Scientist: The target is the mannitol dehydrogenase C-terminal domain-containing protein from Spirosoma: MFTTIQEVSTEPTKLRILNTANSLLAYPALLAGYRSVQEAIANDCLNAYLHTSLVIADKSLGDLSADNDLDESIGLAVNHLLSLEVSHPLSVLSRDGASKLPAFVLPVLLDRLEQGKEVSSFAFLLAAYGHYLQAGVDDKGEEYTVDEPALTNHDWAILANGDVVSLLDISAFASAGLRSFPQFVSQYKSYRNQIACYGLTFSLKQTLCAFWEEEPEAHR

The starting minibinder is: QDEDRREVLEELAAILIRAFAALFGLDEDDAERIYRRLEDRGYGSMTARELFREIRRLFREEADR

Predicted complex (target, then binder):
Amino acid sequence: MFTTIQEVSTEPTKLRILNTANSLLAYPALLAGYRSVQEAIANDCLNAYLHTSLVIADKSLGDLSADNDLDESIGLAVNHLLSLEVSHPLSVLSRDGASKLPAFVLPVLLDRLEQGKEVSSFAFLLAAYGHYLQAGVDDKGEEYTVDEPALTNHDWAILANGDVVSLLDISAFASAGLRSFPQFVSQYKSYRNQIACYGLTFSLKQTLCAFWEEEPEAHR
Amino acid sequence: QDEDRREVLEELAAILIRAFAALFGLDEDDAERIYRRLEDRGYGSMTARELFREIRRLFREEADR
Repeated sequence: MFTTIQEVSTEPTKLRILNTANSLLAYPALLAGYRSVQEAIANDCLNAYLHTSLVIADKSLGDLSADNDLDESIGLAVNHLLSLEVSHPLSVLSRDGASKLPAFVLPVLLDRLEQGKEVSSFAFLLAAYGHYLQAGVDDKGEEYTVDEPALTNHDWAILANGDVVSLLDISAFASAGLRSFPQFVSQYKSYRNQIACYGLTFSLKQTLCAFWEEEPEAHR
Repeated sequence: QDEDRREVLEELAAILIRAFAALFGLDEDDAERIYRRLEDRGYGSMTARELFREIRRLFREEADR
């Protein structure tokens, strides 16, 4: 059902924003015990995490050749999520993270790392994804379905036999060189420990607090 | 387009103010004051990053009270 080039193109930047937004929401929300998009977005901390992560990363989300107004595109992507059906399942957003995260989130994360910018929201996202793959249950002890068609038996063996940083070694992430960024690895491990020891919501609040430190300001 | 952008910024401001007020333990009256101060300053020409920075500044001022 194509009507215009604008509607058909799904510009690379807009696609990246939407899929990054889906991932930013899906894994933390599932671990927090939510199962629908509407439930998740109604949580003020998850909603703030989603919006703030996209706003702070806006330049890294951009496609130099395509997007003239990242702020508008971010708002439209979030409003799209807000307009989904009441019972739209988070499992649709969480499916195939091993393909989606490298395609849509890693470029943003690597761009920020190479510029020396703050990455706590994405370190938290990857920590949530790693916990999601290894735990299989949310903070309330309820199971969720993991549908990861791109993870091989070798990938699962790495996850089963390694520590929390083994996520960085599976085929989806191995070539990204994330281990070469010690500050990222440290933040990632800290979030993995927070999620495991204190739950997703505790770690989410720590991530929100970190946003205040990204842009130092003079005291007034 | 400008009207669409303004609506996006208004929604973003409301979400951020509500969430961070809850995070920092401010009540609804404090959150409403911050929102009104933001409206009085005018934010329609701000980028989303400038909006976030201004909201952060208003929260710091309110917390100092």

Colleague: Every structure and outcome here is computed; none is measured.

Scientist: Does D64E, in the binder's third helix, damage binding? D64 has no reliable contacts, since the starting design has no dependable docked position.

Colleague: It doesn't; predicted binding is stable. Lengthening an acid by one carbon leaves the placement uncertain, and the start remains the incumbent.

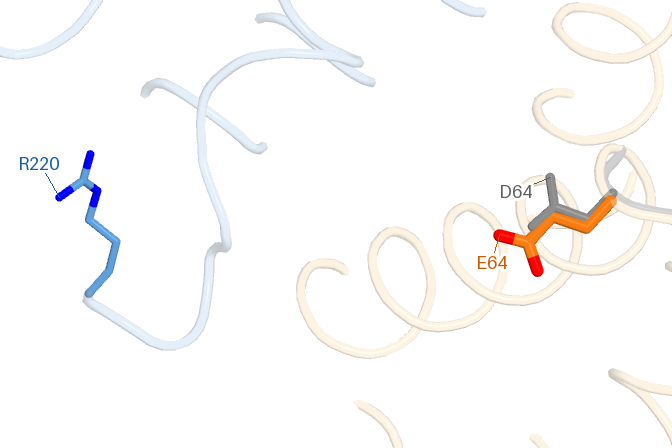
D64E near target R220, with the old side chain gray, the new one orange and target residues blue. Throughout, dashed lines are the polar contacts of just the one model drawn; the text goes by what most predictions agree on, which may be fewer bonds.

Scientist: Consider I15T+L16H, at two first-helix positions whose contacts are also unknown. Does it raise, lower or preserve binding?

Colleague: Lowers it, by prediction, and the placement stays uncertain. Two hydrophobic side chains become polar, perhaps costing useful surface, but neither swap can be blamed alone.

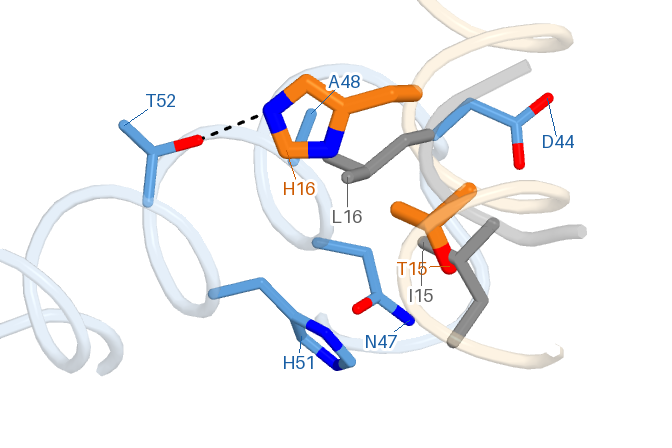
I15T+L16H with target D44, N47, A48, H51 and T52.

Scientist: R56, in the third helix, has no established partner either. True or false: R56K would favor binding.

Colleague: True, and the predicted gain is large. The binder now docks convincingly, with K56 hydrogen-bonding to the backbone of target W212 and E215 and lying against W212 and E217. The charge is unchanged, so lysine's compact tip may fit where arginine's broad one cannot. This becomes the incumbent.

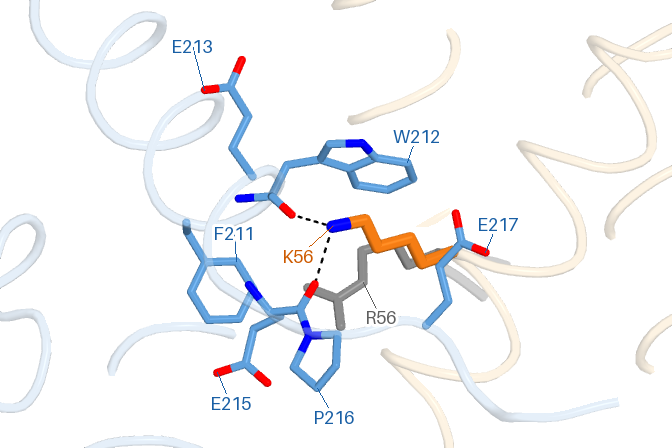
R56K with target W212, E215 and E217.

Scientist: Binder F20 rests on target L208 and W212, and binder F52 on F211, W212 and E215. Does F20V+F52H weaken or strengthen the grip?

Colleague: Weakens it greatly in the model, and the binder no longer docks reliably. Shrinking one ring and making the other polar probably strips hydrophobic cover from W212, though their shares are unknown.

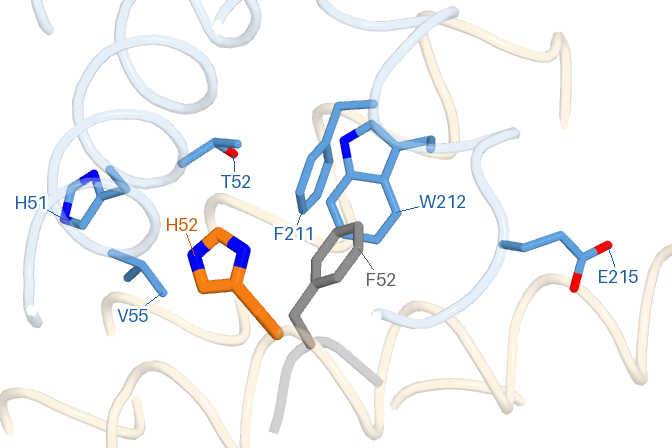
F52H with target F211, W212 and E215.

Scientist: Binder I15 touches target N47 and A48, while binder E54 only grazes A218. Is binding preserved, improved or reduced following I15V+E54V?

Colleague: Predicted binding improves. V15 keeps both neighbors, and V54 settles against A218. Binder R57 gains hydrogen bonds to the backbone of target A218 and H219, and binder R41 to that of R220. Removing an acid may help seat the target's acidic tail, but neither swap is isolated. Both enter the incumbent.

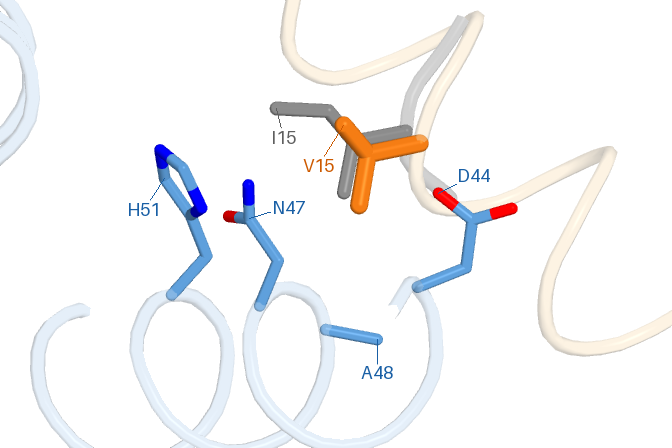
I15V with target D44, N47, A48 and H51.

Scientist: What verdict would you give F20Y, at the ring lying against target L208 and W212?

Colleague: Neutral; computed binding is flat. Tyrosine keeps both contacts and adds a hydrogen bond to the L208 backbone, which may only repay the cost of taking its hydroxyl out of water. F20 stays.

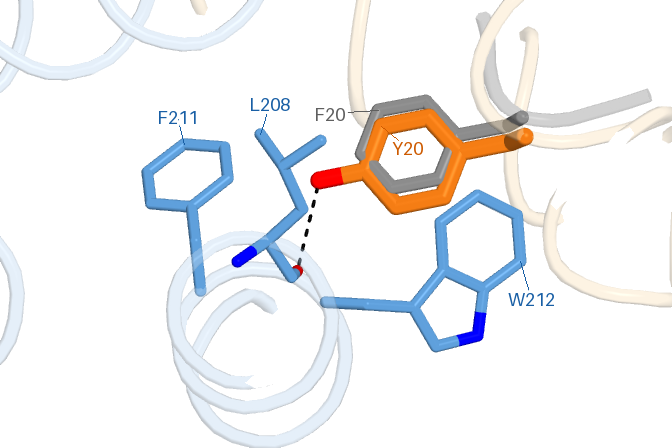
F20Y with target L208, F211 and W212.

Scientist: Binder L23 meets target K205 and C209, and F52 sits against F211, W212 and E215. Does L23E+F52R damage binding?

Colleague: It does; predicted binding suffers badly, and the docking becomes unreliable. Although opposite charges lie near both positions, this largely hydrophobic patch probably resists burying charged groups. Either swap could be responsible.

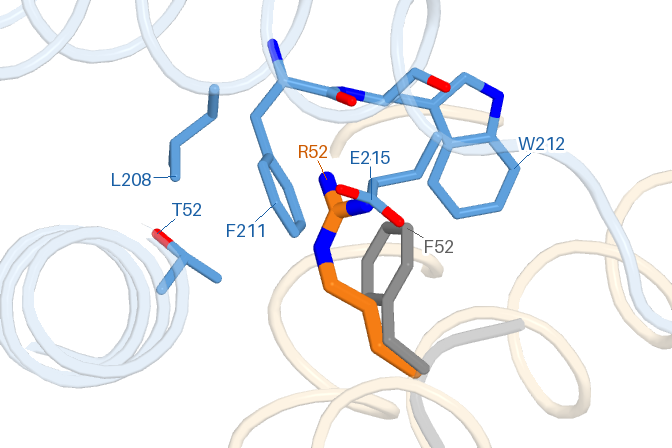
L23E+F52R laid onto the earlier design's pose, showing F52R with target F211, W212 and E215.

Scientist: Consider T47H+K56I. T47, in a binder loop, brushes target D71, and K56 bonds to the backbone of W212 and E215. Which way does binding go?

Colleague: Sharply down, in the prediction, with no trustworthy placement left. Isoleucine cannot make lysine's side-chain hydrogen bonds, which is a plausible cause, but the histidine may contribute.

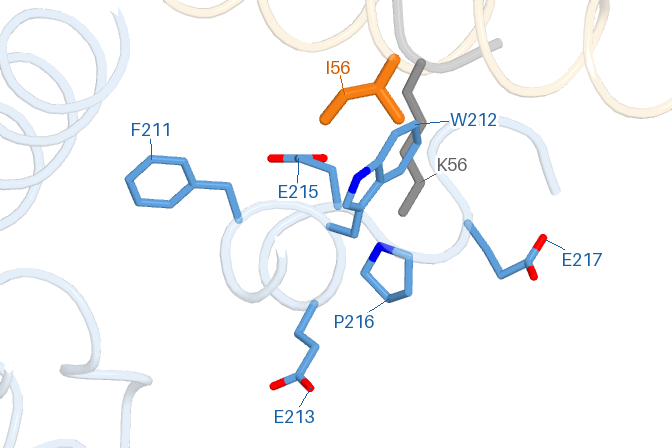
K56I with target W212, E215 and E217.

Scientist: R5, in the binder's first helix, forms a salt bridge with target D71. True or false: R5E would favor binding.

Colleague: False; predicted binding is essentially unaffected. E5 sits against the like-charged target E72, while binder R49 gains a salt bridge with D58 and binder T47 leans on D71. Those adjustments may offset the loss. R5 stays.

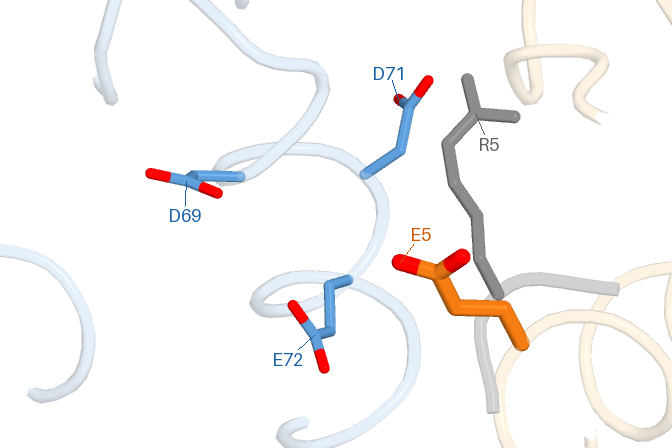
R5E with target D69, D71 and E72.

Scientist: Binder V15 nestles against target N47 and A48. Does V15Y weaken or strengthen the grip?

Colleague: Weakens it, as modelled. Tyrosine keeps N47 and reaches A42 and D44, but leaves A48. The ring seems too large for the spot valine fills, so V15 stays.

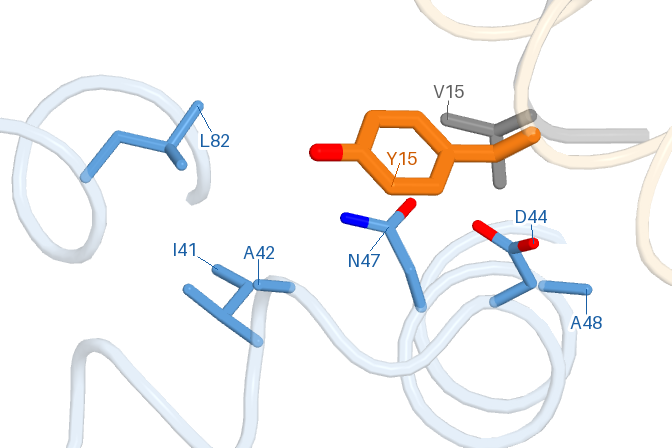
V15Y with target A42, D44, N47 and A48.

Scientist: Binder A19 touches target D44. Is binding preserved, improved or reduced following A19F?

Colleague: Predicted binding is greatly reduced. The binder docks differently, with F19 against target N47, H51, V78 and L82. The original arrangement probably has no room for a ring beside D44.

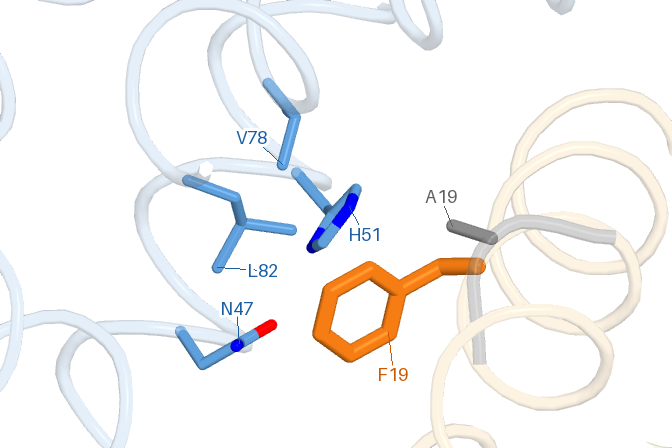
A19F, with the old binder laid onto the new pose, beside target N47, H51, V78 and L82.

Scientist: Binder R53 forms a salt bridge with target E215, runs along P216, E217 and A218, and shares a backbone hydrogen bond with A218. Your verdict on R53K?

Colleague: Neutral; predicted binding holds level. The salt bridge goes, as does binder V54's contact with A218, but lysine keeps the packing and the backbone bond, which may matter more. R53 stays.

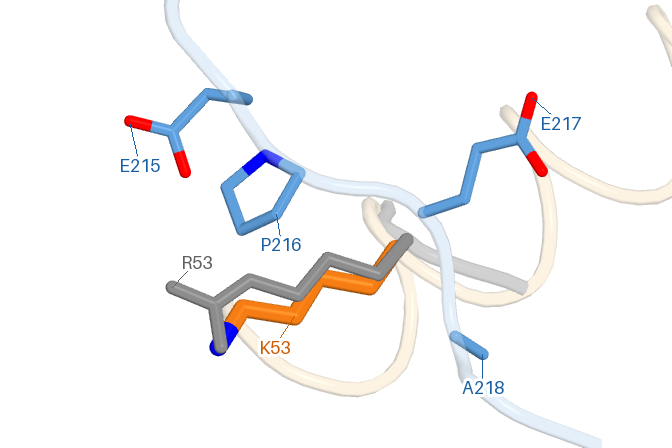
R53K with target E215, P216, E217 and A218.

Scientist: Binder E11 hardly reaches target N79, and binder L16 contacts A48. Does E11S+L16F damage binding?

Colleague: It doesn't; modelled binding is stable. S11 has no lasting partner, while F16 spreads over target A48, H51 and T52. Binder R49 loses a hydrogen bond to the V55 backbone, possibly cancelling that gain. The incumbent stands.

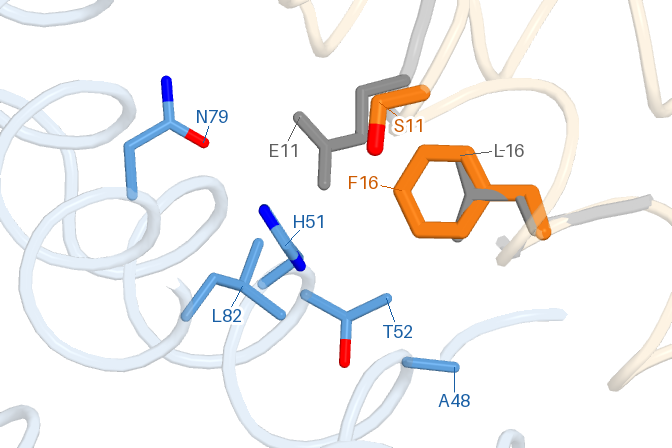
E11S+L16F with target A48, H51, T52 and N79.

Scientist: Consider R57E. Binder R57 lies along target E217 through R220, hydrogen-bonding to the backbone of A218 and H219. Does the swap raise, lower or preserve binding?

Colleague: Lowers it substantially, by prediction. E57 makes no persistent contact, and binder R41 and V54 also let go of the tail. Glutamate cannot donate those hydrogen bonds and is probably repelled by target E217.

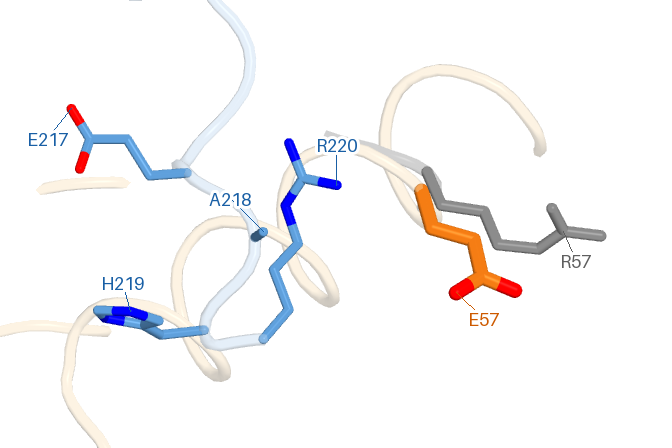
R57E with target E217, A218, H219 and R220.

Scientist: Binder A48, in the third helix, touches target V55 and hydrogen-bonds through its backbone to D71. True or false: A48M would favor binding.

Colleague: True; predicted binding rises. M48 keeps both interactions and adds side-chain contact with target H51, D71 and I74. Its flexible, hydrophobic chain probably fills space that alanine leaves empty, outweighing the loss of binder R41's bond to R220 and V8's contact with G75. It joins the incumbent.

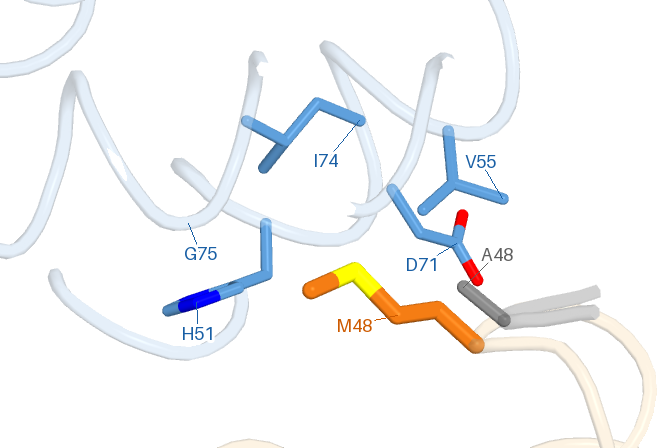
A48M with target H51, V55, D71 and I74.

Scientist: Which design is best overall?

Colleague: The one carrying I15V+A48M+E54V+R56K, which has a confidently modelled interface and far better predicted binding than the start: QDEDRREVLEELAAVLIRAFAALFGLDEDDAERIYRRLEDRGYGSMTMRELFRVIKRLFREEADR

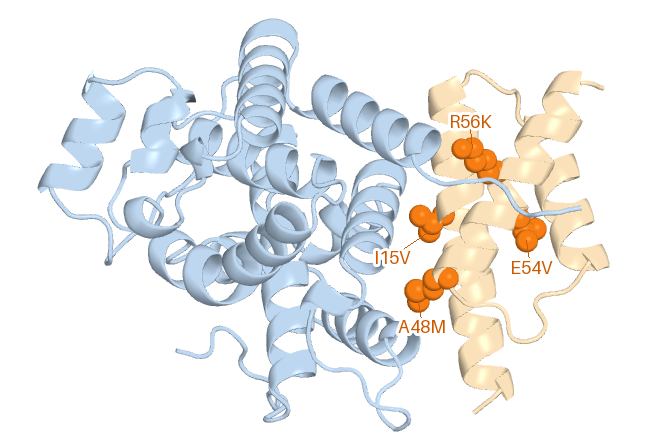
The final complex, target pale blue and binder pale orange, with side chains that differ from the start as orange spheres.

Scientist: What does this target want from a binder?

Colleague: The predictions favor hydrophobic cover for the target helix bearing L208, C209, F211 and W212, supplied by binder F20, L23, F24, F52 and F59. Tyrosine is tolerated at 20, but paired swaps putting smaller, polar or charged residues into this patch fare badly.

Along the target's tail, they favor lysine at binder position 56 and arginine at 57, both able to donate hydrogen bonds to target backbone. Avoid arginine at 56 and glutamate at 57. Position 53 accepts either basic residue, and V54 rests on target A218.

Against the target helix running from D44 to V55, size seems to matter most: a compact hydrophobic residue at binder 15, alanine at 19 and a long, flexible methionine at 48. Avoid rings at 15 and 19. The salt bridges from binder 5 and 53 appear individually dispensable, so the predictions favor close fit and backbone hydrogen bonding over simply pairing charges.